# Nanobody mutations against a Flavobacteriales DUF4268 protein

The target was a DUF4268 domain-containing protein from Flavobacteriales.

Target sequence: MWLEEFKDWIIVNYPILKEDIRQSPREIAKQSIVIDFENDFEIKRFTVWDDFSCVYESIIIETEKINVLKRQEFKSIEELKVIFDYFYNN

Starting nanobody, numbered sequentially along the chain: QVQLVESGGGLVQAGGSLRLSCAASRSNFRLFSMGWYRQAPGKQRELVADIFRRGRTNYADSVKGRFTIARDNAKNTAYLQMNSLKPEDTAVYYCNALVLLNKLERLWGQGTQVTVSS

Structure prediction before any mutation:
Amino acid sequence: MWLEEFKDWIIVNYPILKEDIRQSPREIAKQSIVIDFENDFEIKRFTVWDDFSCVYESIIIETEKINVLKRQEFKSIEELKVIFDYFYNN
Amino acid sequence: QVQLVESGGGLVQAGGSLRLSCAASRSNFRLFSMGWYRQAPGKQRELVADIFRRGRTNYADSVKGRFTIARDNAKNTAYLQMNSLKPEDTAVYYCNALVLLNKLERLWGQGTQVTVSS
């Protein structure tokens, strides 16, 4: 429900990512969305679950080493949007 | 499972051209980079060229100006145009792709032989 709202928000605000969103199968109890993207220097993944948790990670392309790996909980879709905006732009 | 399928290798005279192709067998995986490495007998495998989804390219110094890499993201396919081939370019050419599945992985093709006769 709100996970679908977040997916729709990404498509509107980050249309370049439309084809990079993967959603869990409907039959799985713990629903999730995974978004993979990159810039010239890093490969990034943002994963969000319907239990109000997310994980975001980045890997430096040149070294193939993890730069960021963090799990975070949130209380609202508005907080989730802020988390994603910051991760996408930094 | 994702497989990289290479084509376009063969025997050519010095000064000739070849075009290598590499396609991913499945479309449900994101390929962040695609490219080629090569390995001549008795030598270490070396990067020849790669290209990222947003178009950044890298070339080995020994091939700059002679080789051109391109990719078609809709087909998950990369192309290496090899011009002005030299006997020193003789090697097995391995398609390579960088993908994030559960972890960052490099996928390799089986290799295609390129032989440049003098």

All structures and outcomes were computed predictions, with nothing measured by experiment.

## Mutant 1

The nanobody received serine in place of Phe32 in CDR1, and proline in place of Leu100 and arginine in place of Leu104 in CDR3. The starting design, the initial running best, could not be placed reliably on the target, so these residues had no known partners. Predicted binding was weaker. The mutant's placement was also uncertain, leaving no contacts to explain the loss.

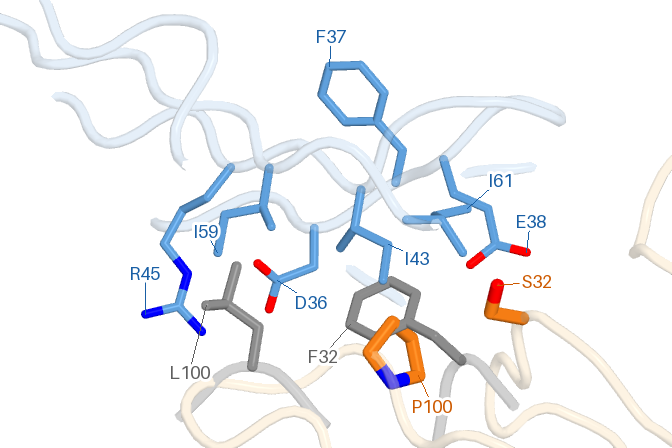
Serine at 32 and proline at 100 near target Asp36, Glu38, Ile43 and Arg45, with old side chains gray, new ones orange and target residues blue. Throughout, dashed lines are the polar contacts of just the one model drawn; the discussion ignores those that don't recur across predictions.

## Mutant 2

This mutant carried leucine in place of Arg56 in CDR2, with aspartate in place of Leu101 and glycine in place of Arg106 in CDR3. By the model, it was less likely to bind than the start. The loop charges became less positive, but neither design had a trustworthy interface to interpret.

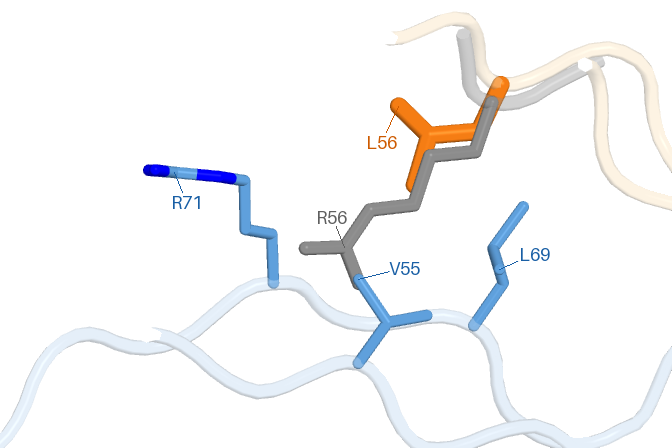
Leucine at 56 near target Val55, Leu69 and Arg71, with the old binder laid onto the new pose.

## Mutant 3

The binder took methionine in place of Phe32, aspartate in place of Leu100 and isoleucine in place of Asn102. Together they were predicted to weaken binding, and the orientation on the target remained unresolved.

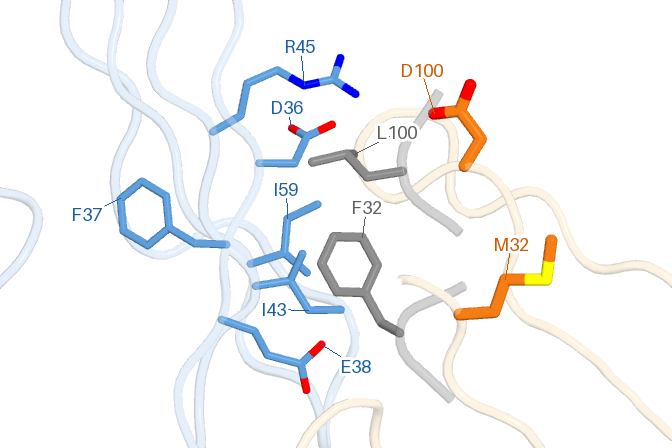
Aspartate at 100 and methionine at 32 near target Asp36, Ile43, Arg45 and Ile59.

## Mutant 4

Both mutations lay in CDR3: methionine in place of Leu98 and asparagine in place of Leu100. The mutant was inferior by the score. It exchanged one hydrophobic side chain for a polar amide, but no dependable contacts showed whether that mattered.

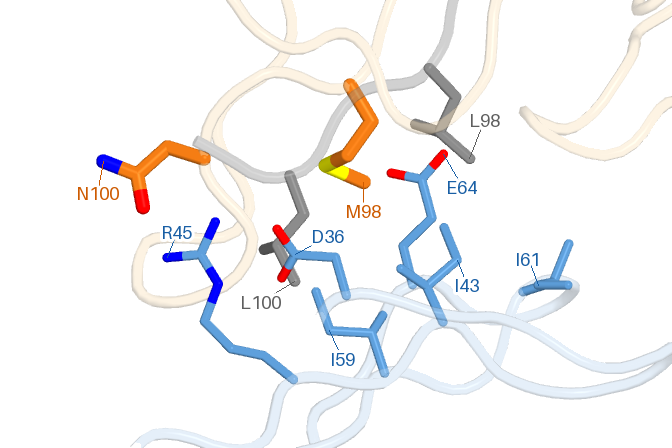
Asparagine at 100 and methionine at 98 near target Ile43, Arg45, Ile59 and Glu64.

## Mutant 5

Tyrosine in place of Phe52 added a hydroxyl to CDR2, while phenylalanine in place of Leu98 and arginine in place of Leu100 added bulk and charge to CDR3. Predicted binding weakened, with no settled arrangement of the two proteins to suggest why.

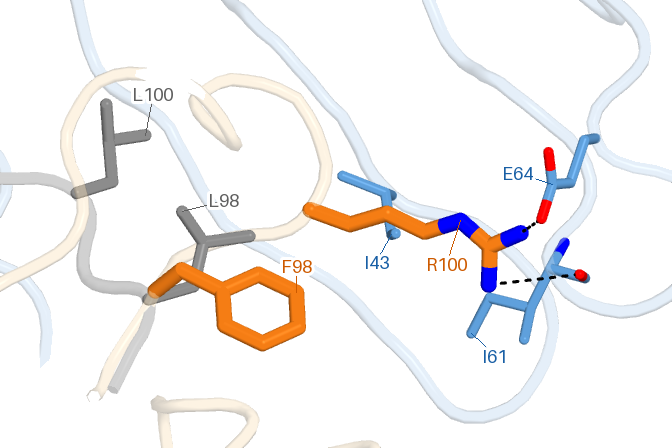
Arginine at 100 and phenylalanine at 98 near target Ile43, Ile61 and Glu64, with the old binder laid onto the new pose.

## Mutant 6

Valine in place of Phe32 and isoleucine in place of Arg53 put branched hydrophobic side chains into CDR1 and CDR2. The pair made binding less likely, by the model. Neither new residue could be assigned a partner.

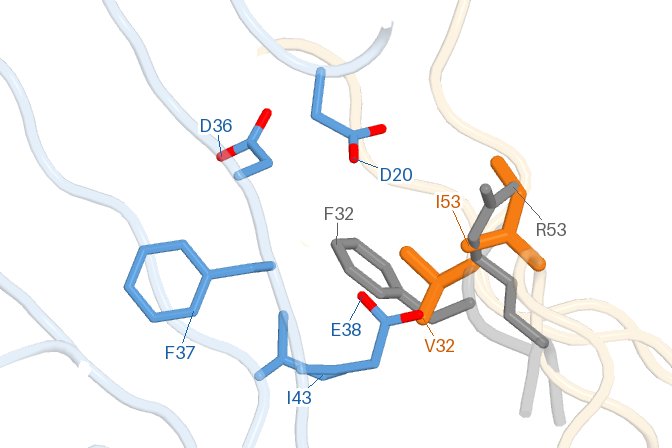
Valine at 32 and isoleucine at 53 near target Asp20, Asp36, Glu38 and Ile43.

## Mutant 7

The nanobody had isoleucine in place of Phe32 and glycine in place of Leu101. Predicted binding was about the same, and the start remained the running best. With both placements uncertain, the tie said little about what either position tolerated.

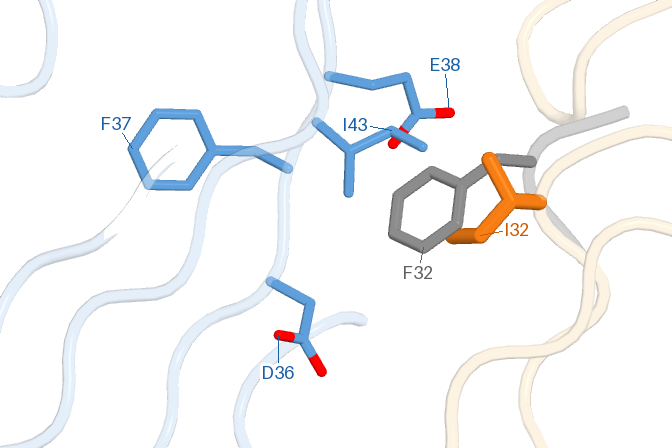
Isoleucine at 32 near target Asp36, Phe37, Glu38 and Ile43.

## Mutant 8

Each CDR changed, with tyrosine in place of Arg30, valine in place of Arg54 and isoleucine in place of Leu104. The combination was predicted to weaken binding. No convincing interface emerged, and the mutations' separate effects were unknown.

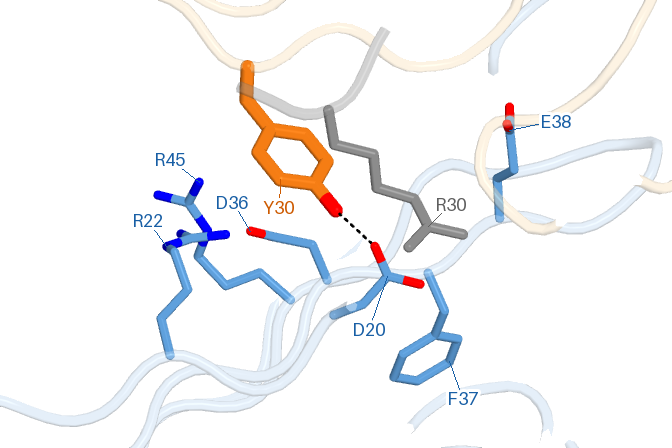
Tyrosine at 30 near target Asp20, Arg22, Asp36 and Glu38.

## Mutant 9

Lysine in place of Arg53 preserved a positive charge in CDR2, and alanine in place of Leu100 shortened a CDR3 side chain. By the score, this mutant was inferior to the start. Its predicted structure was too doubtful to supply a reason.

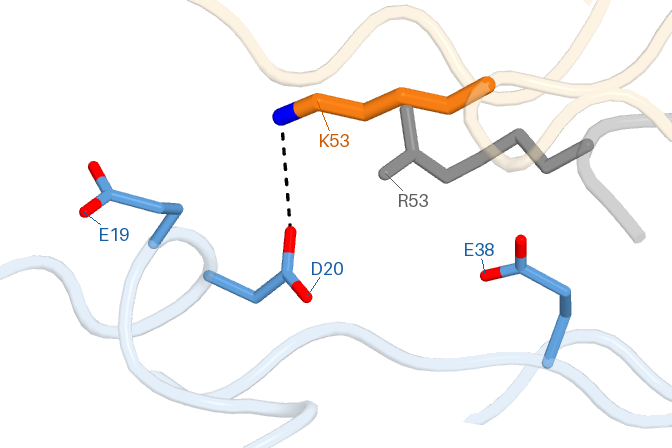
Lysine at 53 near target Glu19, Asp20 and Glu38.

## Mutant 10

Valine in place of Phe32 was paired with glycine in place of Arg106. The mutant was less likely to bind, by the model, and had no well-defined position on the target. Each mutation had appeared in an earlier unfavorable combination, though never alone.

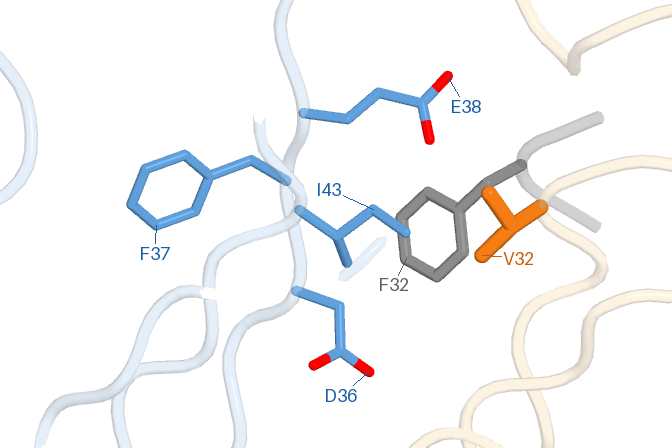
Valine at 32 near target Asp36, Phe37, Glu38 and Ile43.

## Mutant 11

The binder received asparagine in place of Phe32, asparagine in place of Arg53 and tyrosine in place of Leu98. Predicted binding was weaker than for the start. All three could form hydrogen bonds, but none had an identifiable partner.

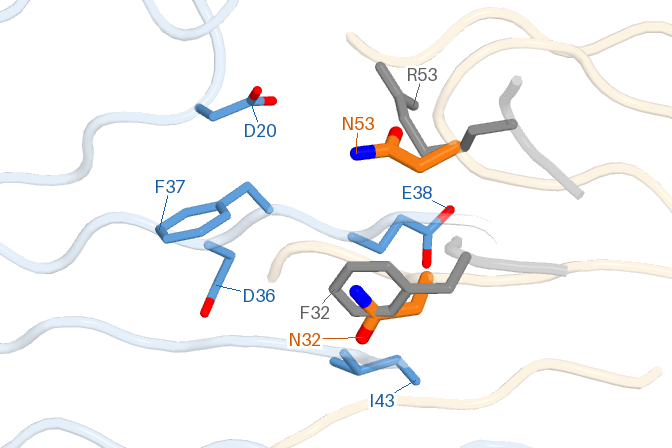
Asparagines at 32 and 53 near target Asp20, Asp36, Glu38 and Ile43.

## Mutant 12

This mutant combined tyrosine in place of Arg30, tyrosine in place of Phe52 and histidine in place of Arg53. None of the old residues had established contacts. By the model, it was far more likely to bind, and it became the running best with all three mutations.

The nanobody now had a clear position. Its Tyr30 lay against target Asp20 and Asp36 and hydrogen-bonded to Glu38, on a target strand. Binder Tyr52 rested on target Ile61, and His53 made a backbone hydrogen bond to target Glu38. Tyrosine plausibly suited this acidic patch by offering both a flat ring and a hydroxyl donor. Each tyrosine had appeared before without a gain, however, so the benefit could have come from His53 or from the combination.

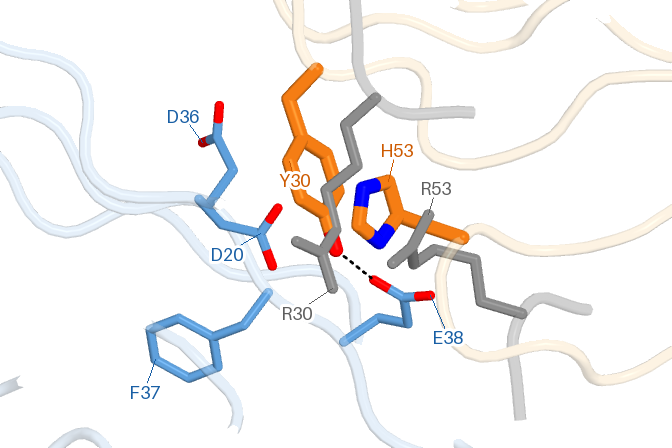
Tyrosine at 30 and histidine at 53 near target Asp20, Asp36, Phe37 and Glu38.

## Mutant 13

CDR2 received arginine in place of Tyr52 and tyrosine in place of Arg54. Binder Tyr52 had rested on target Ile61, while Arg54 had lain against target Glu38 and made a backbone hydrogen bond to it. Predicted binding was stronger, and this mutant became the running best.

The new Arg52 only grazed target Glu38, Asp40 and Ile61, but Tyr54 reached Ile16 on a target helix while still touching Glu38. Binder Tyr30 gained contact with target Ile43, Phe32 shifted from target Asp36 to Ile61, and His53 met target Asp20. The backbone bonds from positions 53 and 54 disappeared, as did a bond from binder Arg56 to the backbone of target Asp40. Added hydrophobic contact may have outweighed these losses, though neither mutation was tested alone.

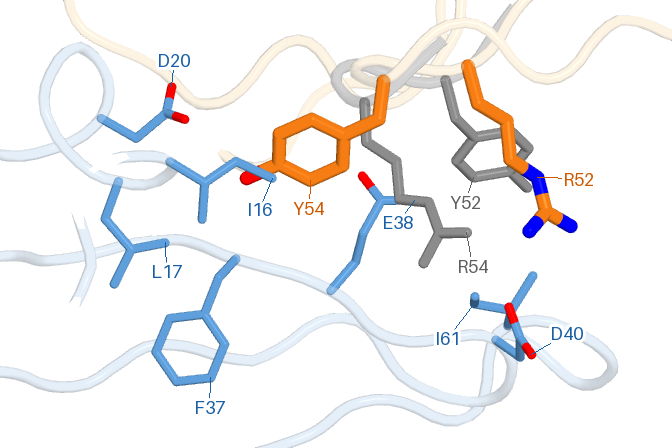
Tyrosine at 54 and arginine at 52 near target Ile16, Glu38, Asp40 and Ile61.

## Mutant 14

The mutations were methionine in place of Tyr54 and arginine in place of Leu101. Binder Tyr54 had touched target Ile16 and Glu38, and Leu101 had made a backbone hydrogen bond to target Arg45. The mutant was inferior by the score and was set aside.

Both new residues kept those contacts, as might be expected at 101, where the bond used the main chain. Elsewhere, binder Arg56 lost its salt bridge with target Asp40. That loss may have accounted for the decline, but it could not be traced to either mutation.

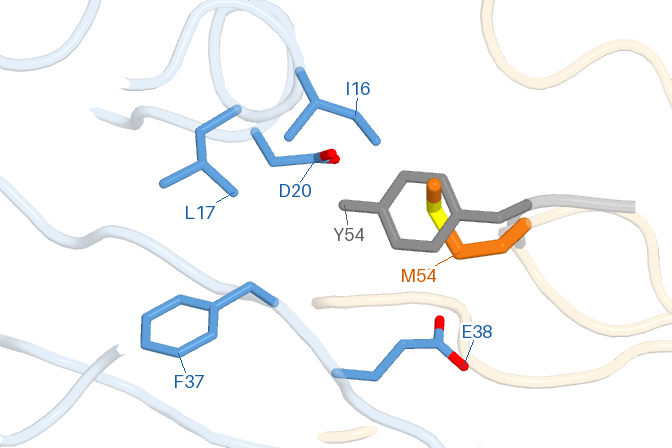
Methionine at 54 near target Ile16, Phe37 and Glu38.

## Mutant 15

The running best received tryptophan in place of Phe32 and serine in place of Arg56. Its Phe32 had sat against target Glu38, Ile43 and Ile61, and Arg56 had formed the salt bridge with target Asp40. These mutations were predicted to weaken binding greatly.

The model could no longer place the nanobody reliably. Tryptophan may have been too bulky for the space at 32, and serine was too short and lacked the charge to replace the salt bridge. Either could have been responsible.

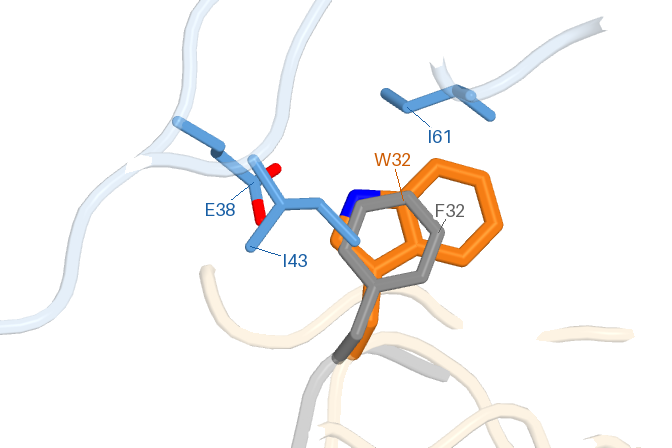
Tryptophan at 32 near target Glu38, Ile43 and Ile61.

## Mutant 16

This mutant had tryptophan in place of Tyr30, aspartate in place of Arg56 and isoleucine in place of Leu104. Binder Tyr30 had touched target Asp20, Asp36, Phe37 and Ile43 and hydrogen-bonded to Glu38. Binder Arg56 had paired with target Asp40, and Leu104 had lain against target Ile43, Ile59 and Glu64. Predicted binding was far weaker.

No dependable interface remained. Tryptophan removed the hydroxyl at 30, aspartate could have repelled target Asp40, and isoleucine branched closer to the backbone than leucine. Their individual costs could not be separated.

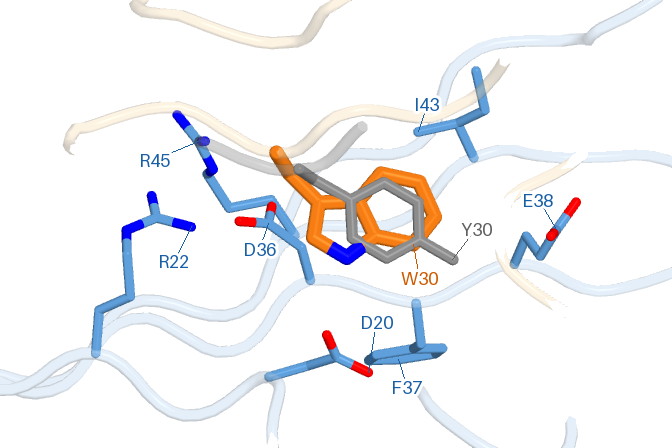
Tryptophan at 30 near target Asp20, Asp36, Phe37 and Glu38.

## Mutant 17

Tryptophan in place of Tyr54 came with proline in place of Leu98. Binder Tyr54 had contacted target Ile16 and Glu38, whereas Leu98 had only brushed target Glu64. The mutant was far less likely to bind, by the model.

Its position on the target became uncertain. The larger ring may have fitted poorly beside target Ile16. Alternatively, proline, which restricts the backbone and lacks an amide hydrogen, may have distorted CDR3 even from a position with little direct contact.

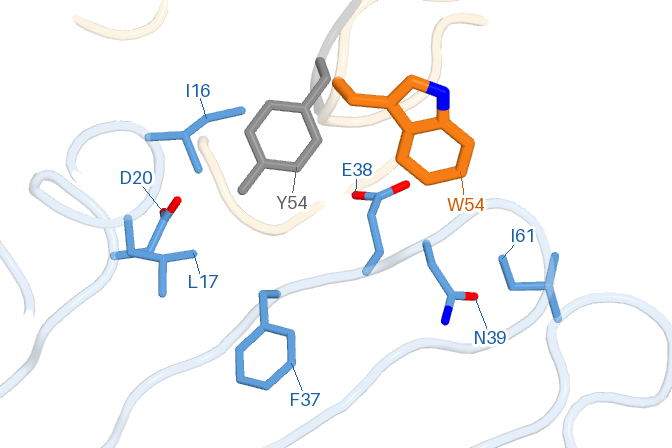
Tryptophan at 54 near target Ile16, Phe37 and Glu38, with the mutant laid onto the earlier design's pose.

## Mutant 18

The running best took tryptophan in place of Arg52, methionine in place of Tyr54 and arginine in place of Leu101. Its Arg52 had been at the edge of contact with target Glu38, Asp40 and Ile61. Binder Tyr54 had touched target Ile16 and Glu38, and the backbone of Leu101 had bonded to target Arg45. The mutations were predicted to strengthen binding, and all three were carried into the new running best.

Binder Trp52 settled against target Glu38, Ile43 and Ile61. Binder Met54 touched target Ile16, Phe37 and Glu38, positions 53 and 54 regained their backbone bonds to Glu38, and Arg101 kept the bond to target Arg45. Binder Phe32 moved from target Ile61 back to Asp36, Leu100 gained target Ile59, and Tyr30 lost target Ile43.

This design differed from mutant 14 only at position 52, so tryptophan was what turned a predicted loss into a gain. Its broad ring probably covered the two target isoleucines better than arginine did.

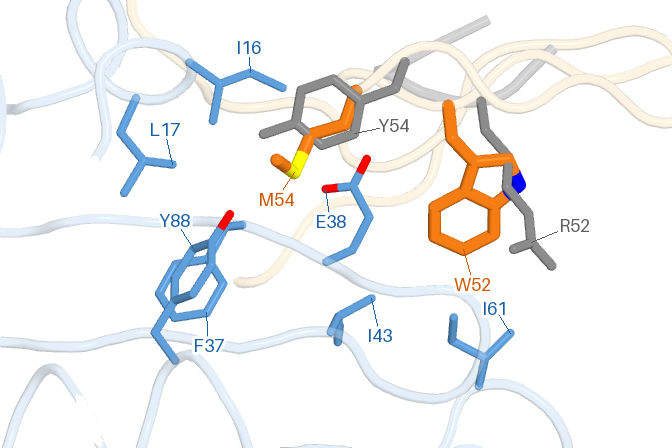
Methionine at 54 and tryptophan at 52 near target Ile16, Phe37, Glu38, Ile43 and Ile61.

## Mutant 19

The nanobody received phenylalanine in place of Tyr30 and asparagine in place of Leu104. Its Tyr30 had lain against target Asp20, Asp36 and Phe37 and hydrogen-bonded to Glu38, while Leu104 had contacted target Ile43, Ile59 and Glu64. By the score, the mutant was far inferior to the running best.

The interface could no longer be defined. Phenylalanine kept the ring but lacked the hydroxyl, and asparagine offered a polar amide where leucine had met two isoleucines. Either change, or both, could have undone the fit.

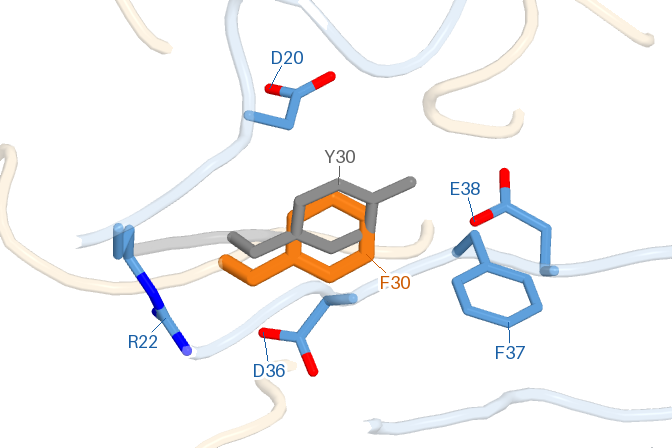
Phenylalanine at 30 near target Asp20, Asp36 and Glu38, with the mutant laid onto the earlier design's pose.

## What the predictions favored

Mutant 18 was the best overall, with far stronger predicted binding than the start and a confidently modelled interface. It differed from the start by Tyr30, Trp52, His53, Met54 and Arg101.

Final nanobody: QVQLVESGGGLVQAGGSLRLSCAASRSNFYLFSMGWYRQAPGKQRELVADIWHMGRTNYADSVKGRFTIARDNAKNTAYLQMNSLKPEDTAVYYCNALVLRNKLERLWGQGTQVTVSS

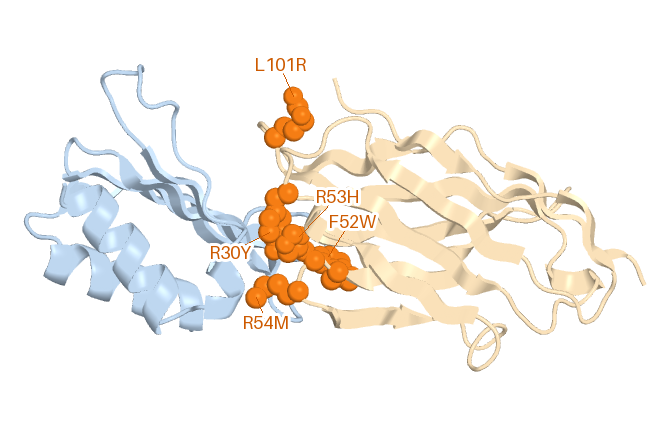
The whole final complex, with the target pale blue, the binder pale orange and side chains that differ from the start as orange spheres.

The predictions favored a binder that covered the target's exposed isoleucines and gave the surrounding acidic residues polar partners. The best-supported choice was a large aromatic at binder position 52, where tryptophan spanned target Glu38, Ile43 and Ile61. Hydrophobic side chains also served at Phe32 against target Ile43, Met54 against target Ile16 and Phe37, and Leu100 and Leu104 against target Ile59.

Target Glu38 was the polar center, hydrogen-bonding with binder Tyr30 and the backbone at 53 and 54. Binder His53 bonded to target Asp20, while Arg56 and Arg106 formed salt bridges with target Asp40 and Glu64, respectively. Positions 100 and 101 held target Arg45 through backbone bonds, with no evidence that arginine itself helped at 101.

The predictions argued against removing the hydroxyl at 30 or the positive charge at 56, placing tryptophan at 30, 32 or 54, replacing Leu104, and putting proline at 98. Each of these was tried only alongside other mutations, so they were cautions about combinations, with no single culprit established.